Side-chain changes in a minibinder against a DUF4826 family protein

The target was a DUF4826 family protein from Alteromonadales, with this sequence: MSDSDNKKPEQMTEENRSAWVREQYQKATKYMAEKGLVVESVATEESRYVAPLVAVWKLQAMDKQSYWVISGDLPADHIPVANAVDGREALRNFSMKWQLQAQNLMANAADNTQVEFANLLVSRAEGLYQMFDNEKLWTTNAS

The starting design was a 68-residue helical minibinder: MSVVEKLFGLKEVVKIFRRVAEEYDDEEIKRLAREIIEDYKNGSVDDASEKGIRLSMRKKRLKREQAQ

In silico complex, binder last:
């Protein structure tokens, strides 16, 4: 059932926020499964989200290792849990990783399309850094 | 305009690669462009970036073949 009556995105309702969070969790677990990592559990108290932008998950896979996984209106990525002490530092780590990947894309660009792709990845990395740097996102008990 | 709002601009990257897939007559470029779109929706930055490099290399190879 296609429902266009809900095209008022002025503010997220609690229902819409909860649905978005569930969708992001499923995207994160699907991403992990495609990497060969079957998610066993989530550390909800260490996982964070800023709806509708990004979610950072602390997930334990069946290999007994834990990972920070990012999802949202952006491609997913993961790093070993040891690379960041919390979700905030994980965003910084993803930002730095994506900047390095953008540099590699730029170095190999064949035409302006590849340059545009690299520049958009830099823009995404800068957005992750801004979230990392925003104290309001990390000083609440919603962590 | 904040950089946070530009996170939602990943849809712009998807649109770019849809166009690439439609504009090129090369099956490998079409496949890579479509896979990059899938990676942005459900995959990973690592996979998208690797395929982006492979797409660049394929474009460069085709350009060399057309020049010779």
């Amino acid at each position: 059932m296609s429902d266009s009556d809900n095209k008022k995105p002025e503010q997220m309702t609690e229902e819409n926020r909860s649905a978005w969070v569930r969708e992001q969790y499923q995207k994160a677990t699907k991403y992990m499964a495609e990497k060969g990592l079957v998610v066993e559990s989530v550390a909800t108290e260490e996982s964070r989200y800023v709806a509708p932008l990004v979610a950072v998950w602390k997930l334990q896979a069946m290999d007994k290792q834990s990972y920070w996984v990012i999802s949202g209106d952006l491609p997913a990525d993961h790093i070993p849990v040891a690379n960041a002490v919390d979700g905030r530092e994980a965003l910084r780590n993803f930002s730095m990783k994506w900047q390095l990947q953008a540099q590699n894309l730029m170095a190999n660009a064949a035409d302006n399309t590849q340059v545009e792709f690299a520049n958009l990845l830099v823009s995404r990395a800068e957005g992750l850094y801004q979230m990392f740097d925003n104290e309001k996102l990390w000083t609440t008990n919603a962590s | 305009m904040s950089v946070v709002e530009k996170l939602f601009g990943l849809k712009e990257v998807v649109k770019i690669f849809r166009r690439v897939a439609e504009e090129y007559d090369d099956e490998e470029i079409k496949r890579l462009a479509r896979e990059i779109i899938e990676d942005y929706k459900n995959g990973s930055v690592d996979d998208a970036s690797e395929k982006g490099i492979r797409l660049s290399m394929r474009k460069k190879r085709l350009k060399r073949e057309q020049a010779q």

The site on the target was mostly helical. One helical stretch ran from K97, W98 and Q101 to N108, and a loop holding A110 and D111 led into another bearing T113, Q114, E116, F117, L120, L121 and R124. Alongside lay a loop from D73 to A76, the strand residues L53 and D77, and a helix carrying Y31, E34 and K35.

All structures and shifts in binding described here were computed, not measured. Each trial changed one or two binder residues in the running best, which at first was the starting design.

Trial 1. K41R with I53T was predicted to weaken binding. Binder K41, in helix 3, had no stable contact, whereas I53, in helix 4, lay against target N104 and N108. The variant could not be placed reliably, so its new contacts were unknown. Smaller, more polar threonine may have covered those side chains less well, though the pairing left the cause open.

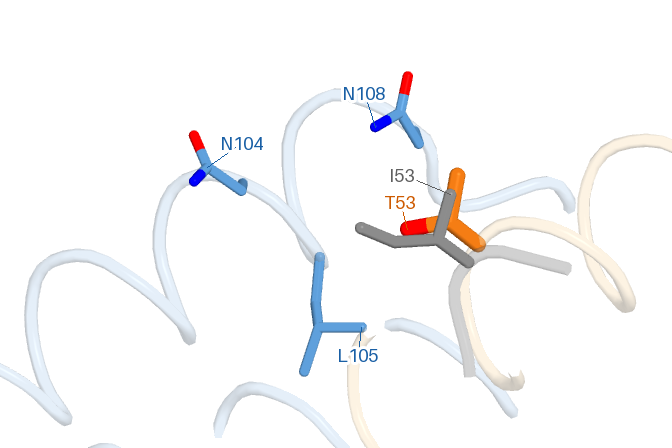
I53T beside target N104, L105 and N108, with the old side chain gray, the new one orange and the target's residues blue. Only one of the repeated predictions is pictured each time, with dashes for its possible hydrogen bonds; the description keeps to bonds found in a majority of the models.

Trial 2. F8L and Y40K together gave a poorer predicted binder. Binder F8, in the loop after helix 1, had rested on target L53 and D73, and Y40, in helix 3, on target P75 and F117. No dependable bound structure emerged. Both rings were gone, and a charged lysine probably suited the nonpolar surface of P75 and F117 badly.

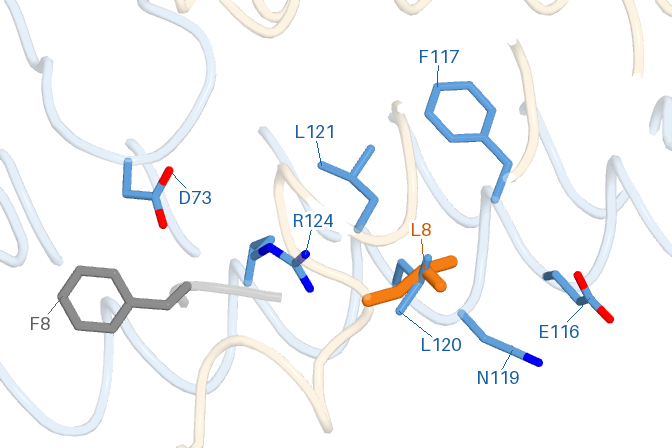
F8L with target D73, F117, L120, L121 and R124.

Trial 3. V3D with K6M, both in helix 1, was predicted to be neutral. Binder position 3 lost its packing against target Q130. Position 6, which had only grazed target S123 and R124, now made a backbone hydrogen bond to R124, and binder V45 reached target L121. Gains and losses may have cancelled, or these contacts mattered little. The running best stayed the same.

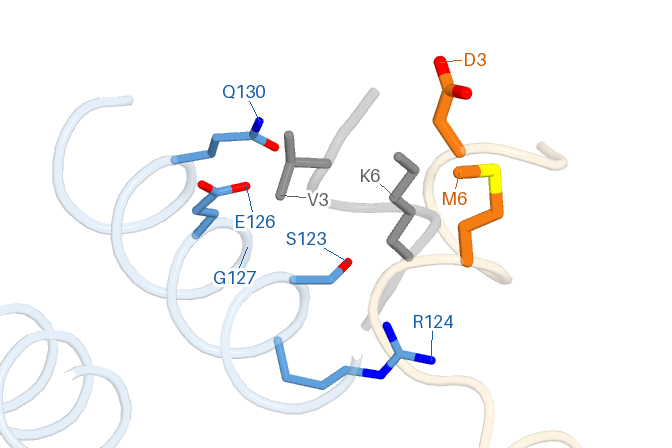
K6M and V3D with target S123, R124, E126, G127 and Q130.

Trial 4. S56F was predicted to be deleterious. The serine, in binder helix 4, had hydrogen-bonded to target Q114 and the backbone of target N108, and the variant's position on the target was uncertain. Phenylalanine has no hydroxyl and is far bulkier, so this single change suggested a need for a small polar side chain here.

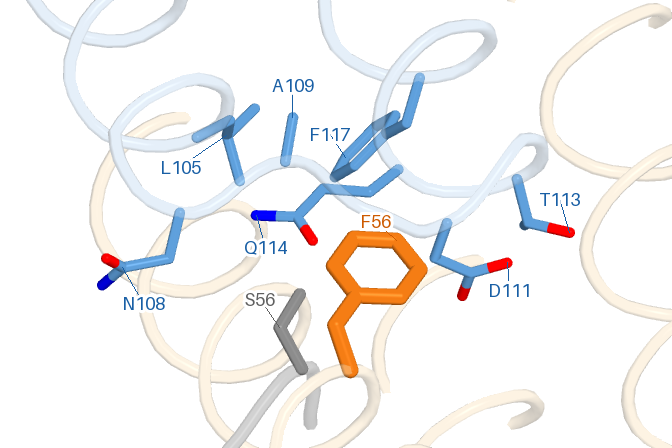
S56F amid target L105, N108, A109, Q114 and F117.

Trial 5. Y40I left predicted affinity about the same and was not kept. The isoleucine retained tyrosine's packing on target F117 but not on P75. Elsewhere, binder V45 met target L121 and binder S56 hydrogen-bonded to the backbone of target A110. An aromatic ring thus seemed dispensable at position 40 when another sizeable hydrophobic group took its place.

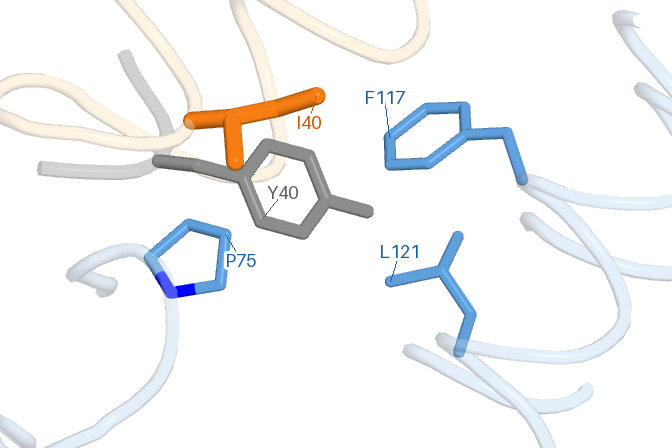
Y40I next to target P75, F117 and L121.

Trial 6. With L7I and L10K, predicted affinity decreased. Binder L7, in helix 1, had lain on target R124 and G127 and made a backbone hydrogen bond to R124, which L10, in helix 2, only brushed. The model found no convincing arrangement for the variant. Isoleucine's branch near the backbone could have disturbed the fit, or lysine could have been repelled by the arginine.

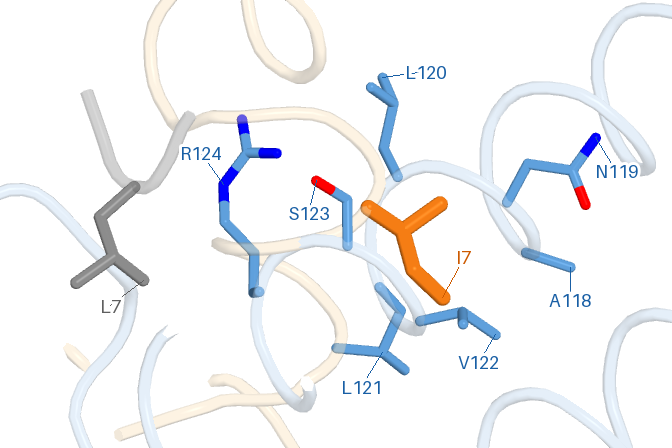
L7I with target L120, L121, S123 and R124.

Trial 7. K60Y made the design a poorer predicted binder. This lysine in binder helix 4 had hydrogen-bonded to the backbone of target N108 and leaned on target A110. How the variant bound was unresolved. A slender, flexible chain ending in an amine can reach a backbone carbonyl in a way that a rigid ring probably could not.

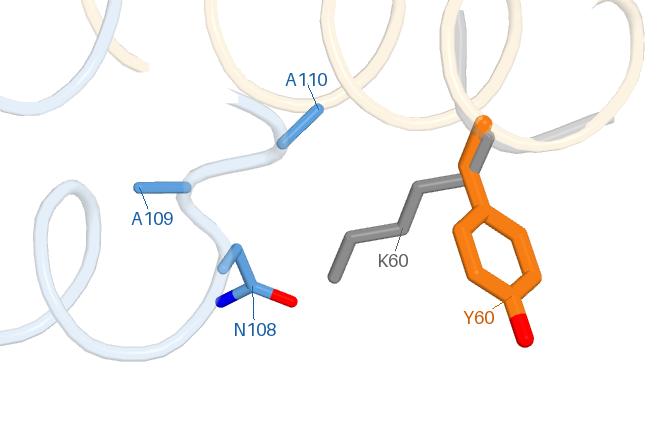
K60Y near target N108, A109 and A110.

Trial 8. The pair V3Y and I53H was predicted to be deleterious. Binder V3 had touched target Q130, and I53 had covered target N104 and N108; neither replacement could be located with confidence. Position 3 had tolerated aspartate in trial 3, which cast some suspicion on the polar histidine at 53, although a bulky tyrosine might have caused trouble of its own.

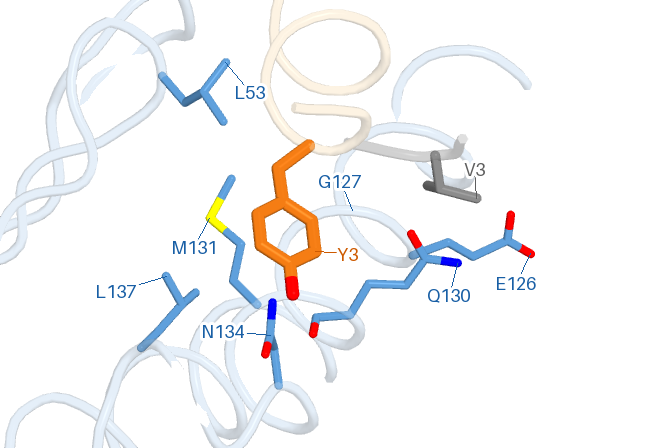
V3Y with target L53, G127, Q130 and M131.

Trial 9. V45S and L55F, both in helix 4, were predicted to weaken binding. Binder V45 had nestled against target P75 and W98, its backbone hydrogen-bonded to that of target A76, while L55 had scarcely met target Q114. The resulting complex was too uncertain to read. Serine would offer little to proline and tryptophan rings, making lost hydrophobic packing a plausible cause.

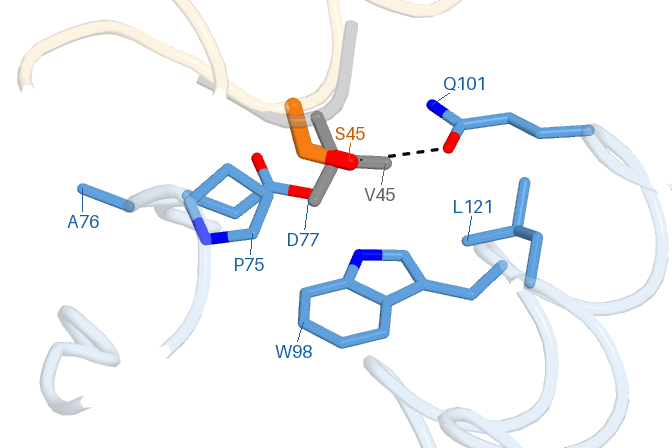
V45S among target P75, A76, W98 and L121.

Trial 10. D39N with N42M, both in helix 3, was predicted to be neutral and was not carried forward. Binder position 39 only skimmed target P75, before and after. M42 came near target K27 and K30 as well as E34, which asparagine had grazed, and binder I53 lost its packing on target N104. Both changed positions appeared peripheral.

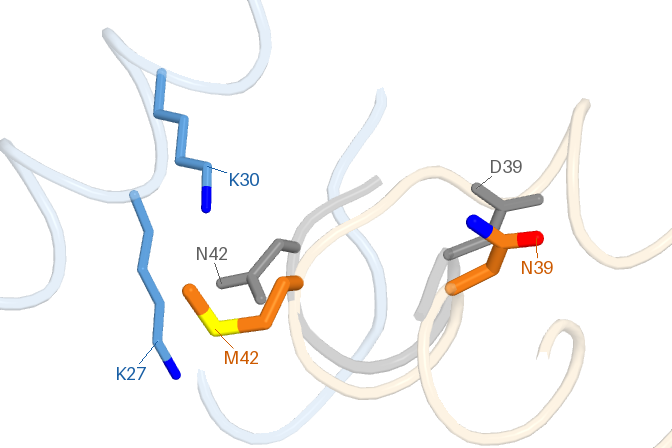
N42M and D39N with target K27 and K30.

Trial 11. Combining G43F and D46T decreased predicted affinity. Binder G43, ending helix 3, had shared a backbone hydrogen bond with target A76. Binder D46, in helix 4, had formed a salt bridge with target K97 and a hydrogen bond with Q101, despite the like charge of target D77 nearby. No trustworthy placement followed. Phenylalanine may have crowded a close backbone approach, and threonine could not supply the salt bridge.

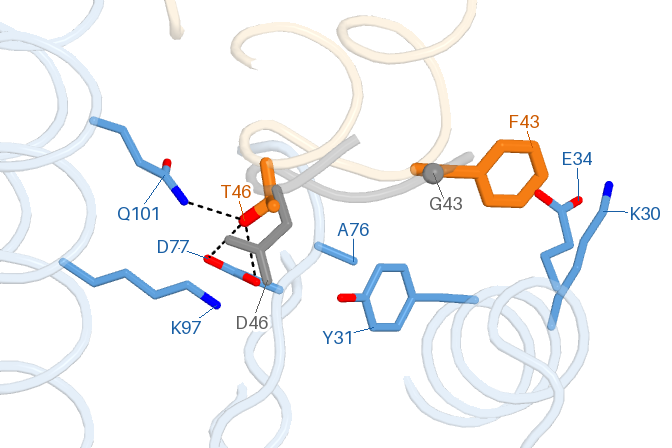
G43F and D46T with target Y31, A76, D77, K97 and Q101.

Trial 12. Y40T with I53Q produced a poorer predicted binder. The original binder residues had packed on target P75 and F117 and on target N104 and N108, respectively, and the variant had no well-defined binding mode. Each change made a packing residue more polar. That matched the earlier losses at both positions and the tolerance of Y40I, without showing which change mattered more.

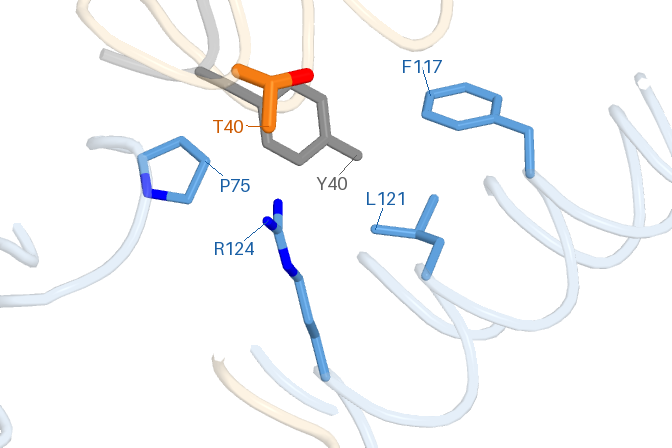
Y40T beside target P75, F117, L121 and R124.

Trial 13. E5D with V45I was predicted to strengthen binding, and the variant became the running best. Binder D5, in helix 1, lightly touched target R124, where glutamate had made no lasting contact. I45 kept valine's packing on target P75 and W98 and added L121. Its extra carbon plausibly filled this hydrophobic patch better. However, valine had also reached L121 in two neutral trials, and a contribution from D5 could not be excluded.

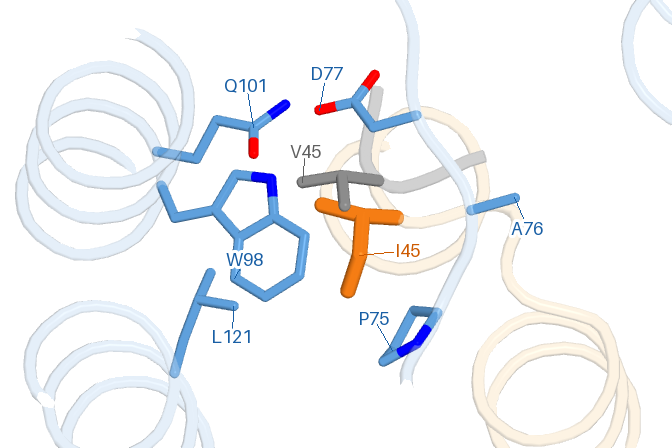
V45I among target P75, A76, W98 and L121.

Trial 14. F17H and D46Q were predicted to be strongly deleterious together. Binder F17, in helix 2, had packed against target F117, and D46 had engaged target K97 and Q101. The variant's docking was unreliable. Histidine is a more polar partner for a phenyl ring, and glutamine, like threonine earlier, lacks the charge to pair with K97, so either could have contributed.

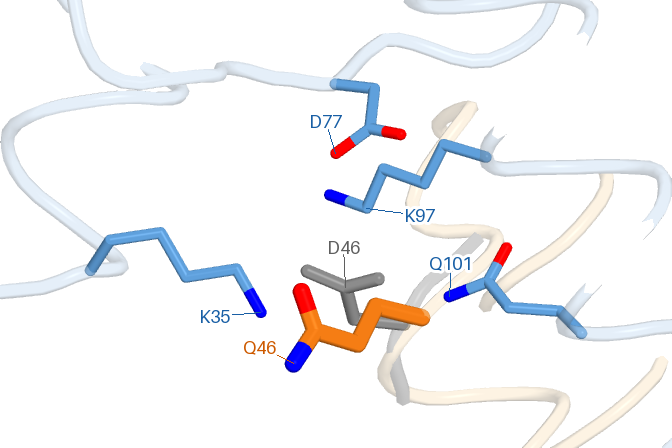
D46Q facing target K35, D77, K97 and Q101.

Trial 15. E12M with S56N sharply decreased predicted affinity. Binder E12, in helix 2, had rested on target L120, while S56 hydrogen-bonded to the backbone of target N108 and sat against Q114. The new contacts could not be established. Asparagine can donate hydrogen bonds but, like phenylalanine, is larger than serine, hinting that space was tight at 56. The methionine's share was unknown.

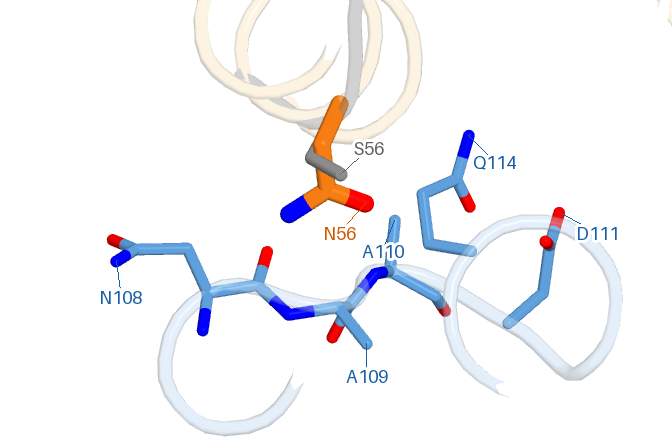
S56N with target N108, A109, A110, D111 and Q114.

Trial 16. S44G gave a much better predicted binder and became the running best. In the loop between binder helices 3 and 4, serine had been hydrogen-bonding to target K35; glycine merely brushed target Y31 and A76. The backbone of binder G43 gave up its bond to A76 for one to K35, and binder F8 packed on target D73. These exchanges hardly explained so large a gain. Glycine may have allowed a turn geometry that is strained with a side chain present.

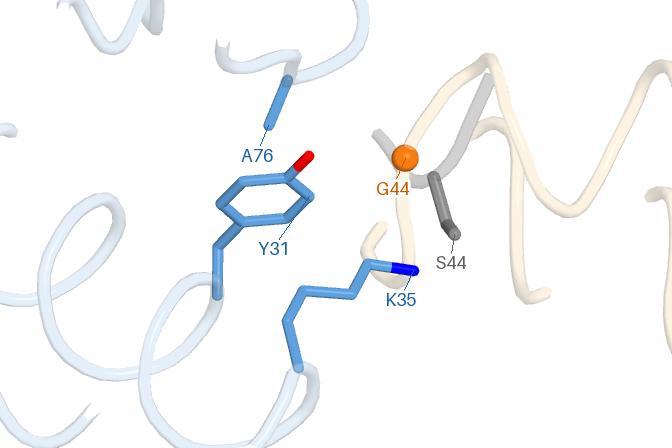
S44G near target Y31, K35 and A76.

Trial 17. G44K with D47I was predicted to weaken binding greatly. Binder G44 had sat lightly by target Y31 and A76, and D47, in helix 4, had formed a salt bridge with target K35. The model could not settle on a complex. The changes removed glycine's flexibility and replaced an acid with a hydrophobic group while adding a positive charge near K35, any of which might have hurt.

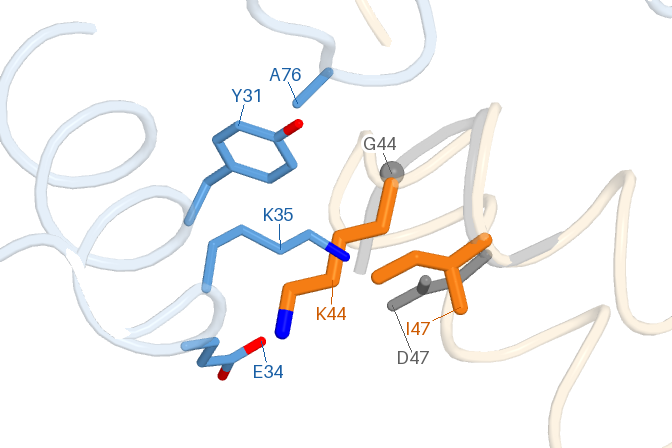
G44K and D47I with target Y31, E34, K35 and A76.

Trial 18. V13N and K60R yielded a far poorer predicted binder. Binder V13, in helix 2, had packed on target F117 and L120, and K60 had contacted target A110 and the N108 backbone. No credible bound geometry was obtained. Asparagine would be a poor match for that hydrophobic surface. Arginine preserved the charge at 60, but its broad tip, like tyrosine's ring, may have fitted badly.

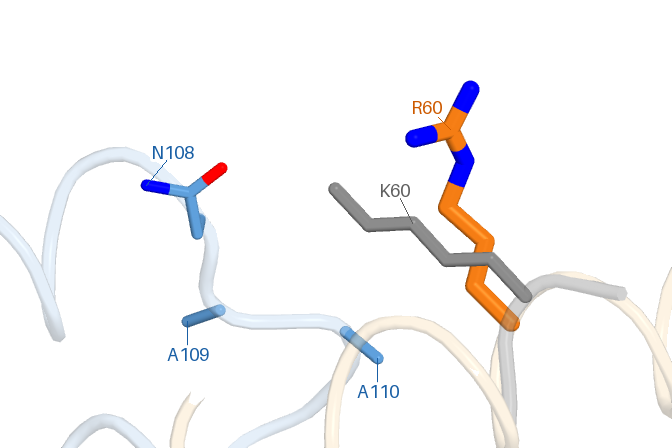
K60R near target N108, A109 and A110.

Trial 19. With K15R and V20A, both in helix 2, predicted affinity increased, and both changes were kept. Binder R15 formed a salt bridge with target E116, where lysine had held no steady contact. A20 still packed on target T113, which binder F17 now reached too. Binder G52 gained a backbone hydrogen bond to target Q114, and S56 bonded to the A110 backbone, while binder K59 stopped packing on Q114. The salt bridge and a closer approach allowed by alanine were both plausible reasons.

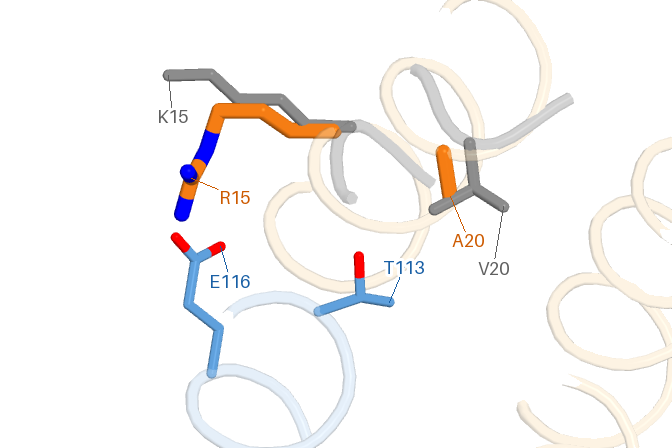
V20A and K15R with target T113 and E116.

The best design overall came from trial 19. It carried E5D, K15R, V20A, S44G and V45I, had a confidently modelled interface, and was a far better predicted binder than the start: MSVVDKLFGLKEVVRIFRRAAEEYDDEEIKRLAREIIEDYKNGGIDDASEKGIRLSMRKKRLKREQAQ

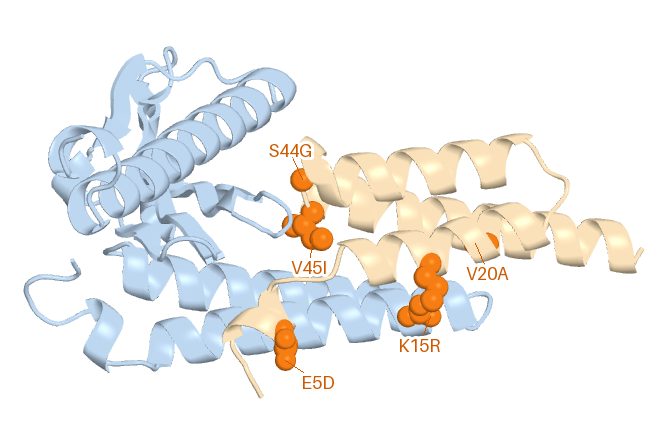
The whole final complex, with the target pale blue, the binder pale orange and the side chains that differ from the start as orange spheres.

On this target, the predictions favored a hydrophobic center. Isoleucine at binder position 45 met target P75, W98 and L121, while binder V13, F17 and either tyrosine or isoleucine at 40 covered the surface around target F117 and L120. Binder I53 lay along target N104, L105 and N108, and L7 and F8 met the target's loop at L74 and D73.

Around that center, they favored complementary charges and compact side chains: binder D46 opposite target K97, D47 opposite target K35, and R15 opposite target E116, with alanine at 20 against target T113. The clearest evidence came from single changes, which supported glycine in the binder's turn at 44, and serine at 56 and lysine at 60 beside the backbone of target N108.

The predictions argued against polar replacements at binder positions 13, 17, 40, 45 and 53, larger side chains at 43, 44, 56 and 60, and removal of the acids at 46 and 47. Most of these warnings came from paired changes, so they remained inferences about the individual positions.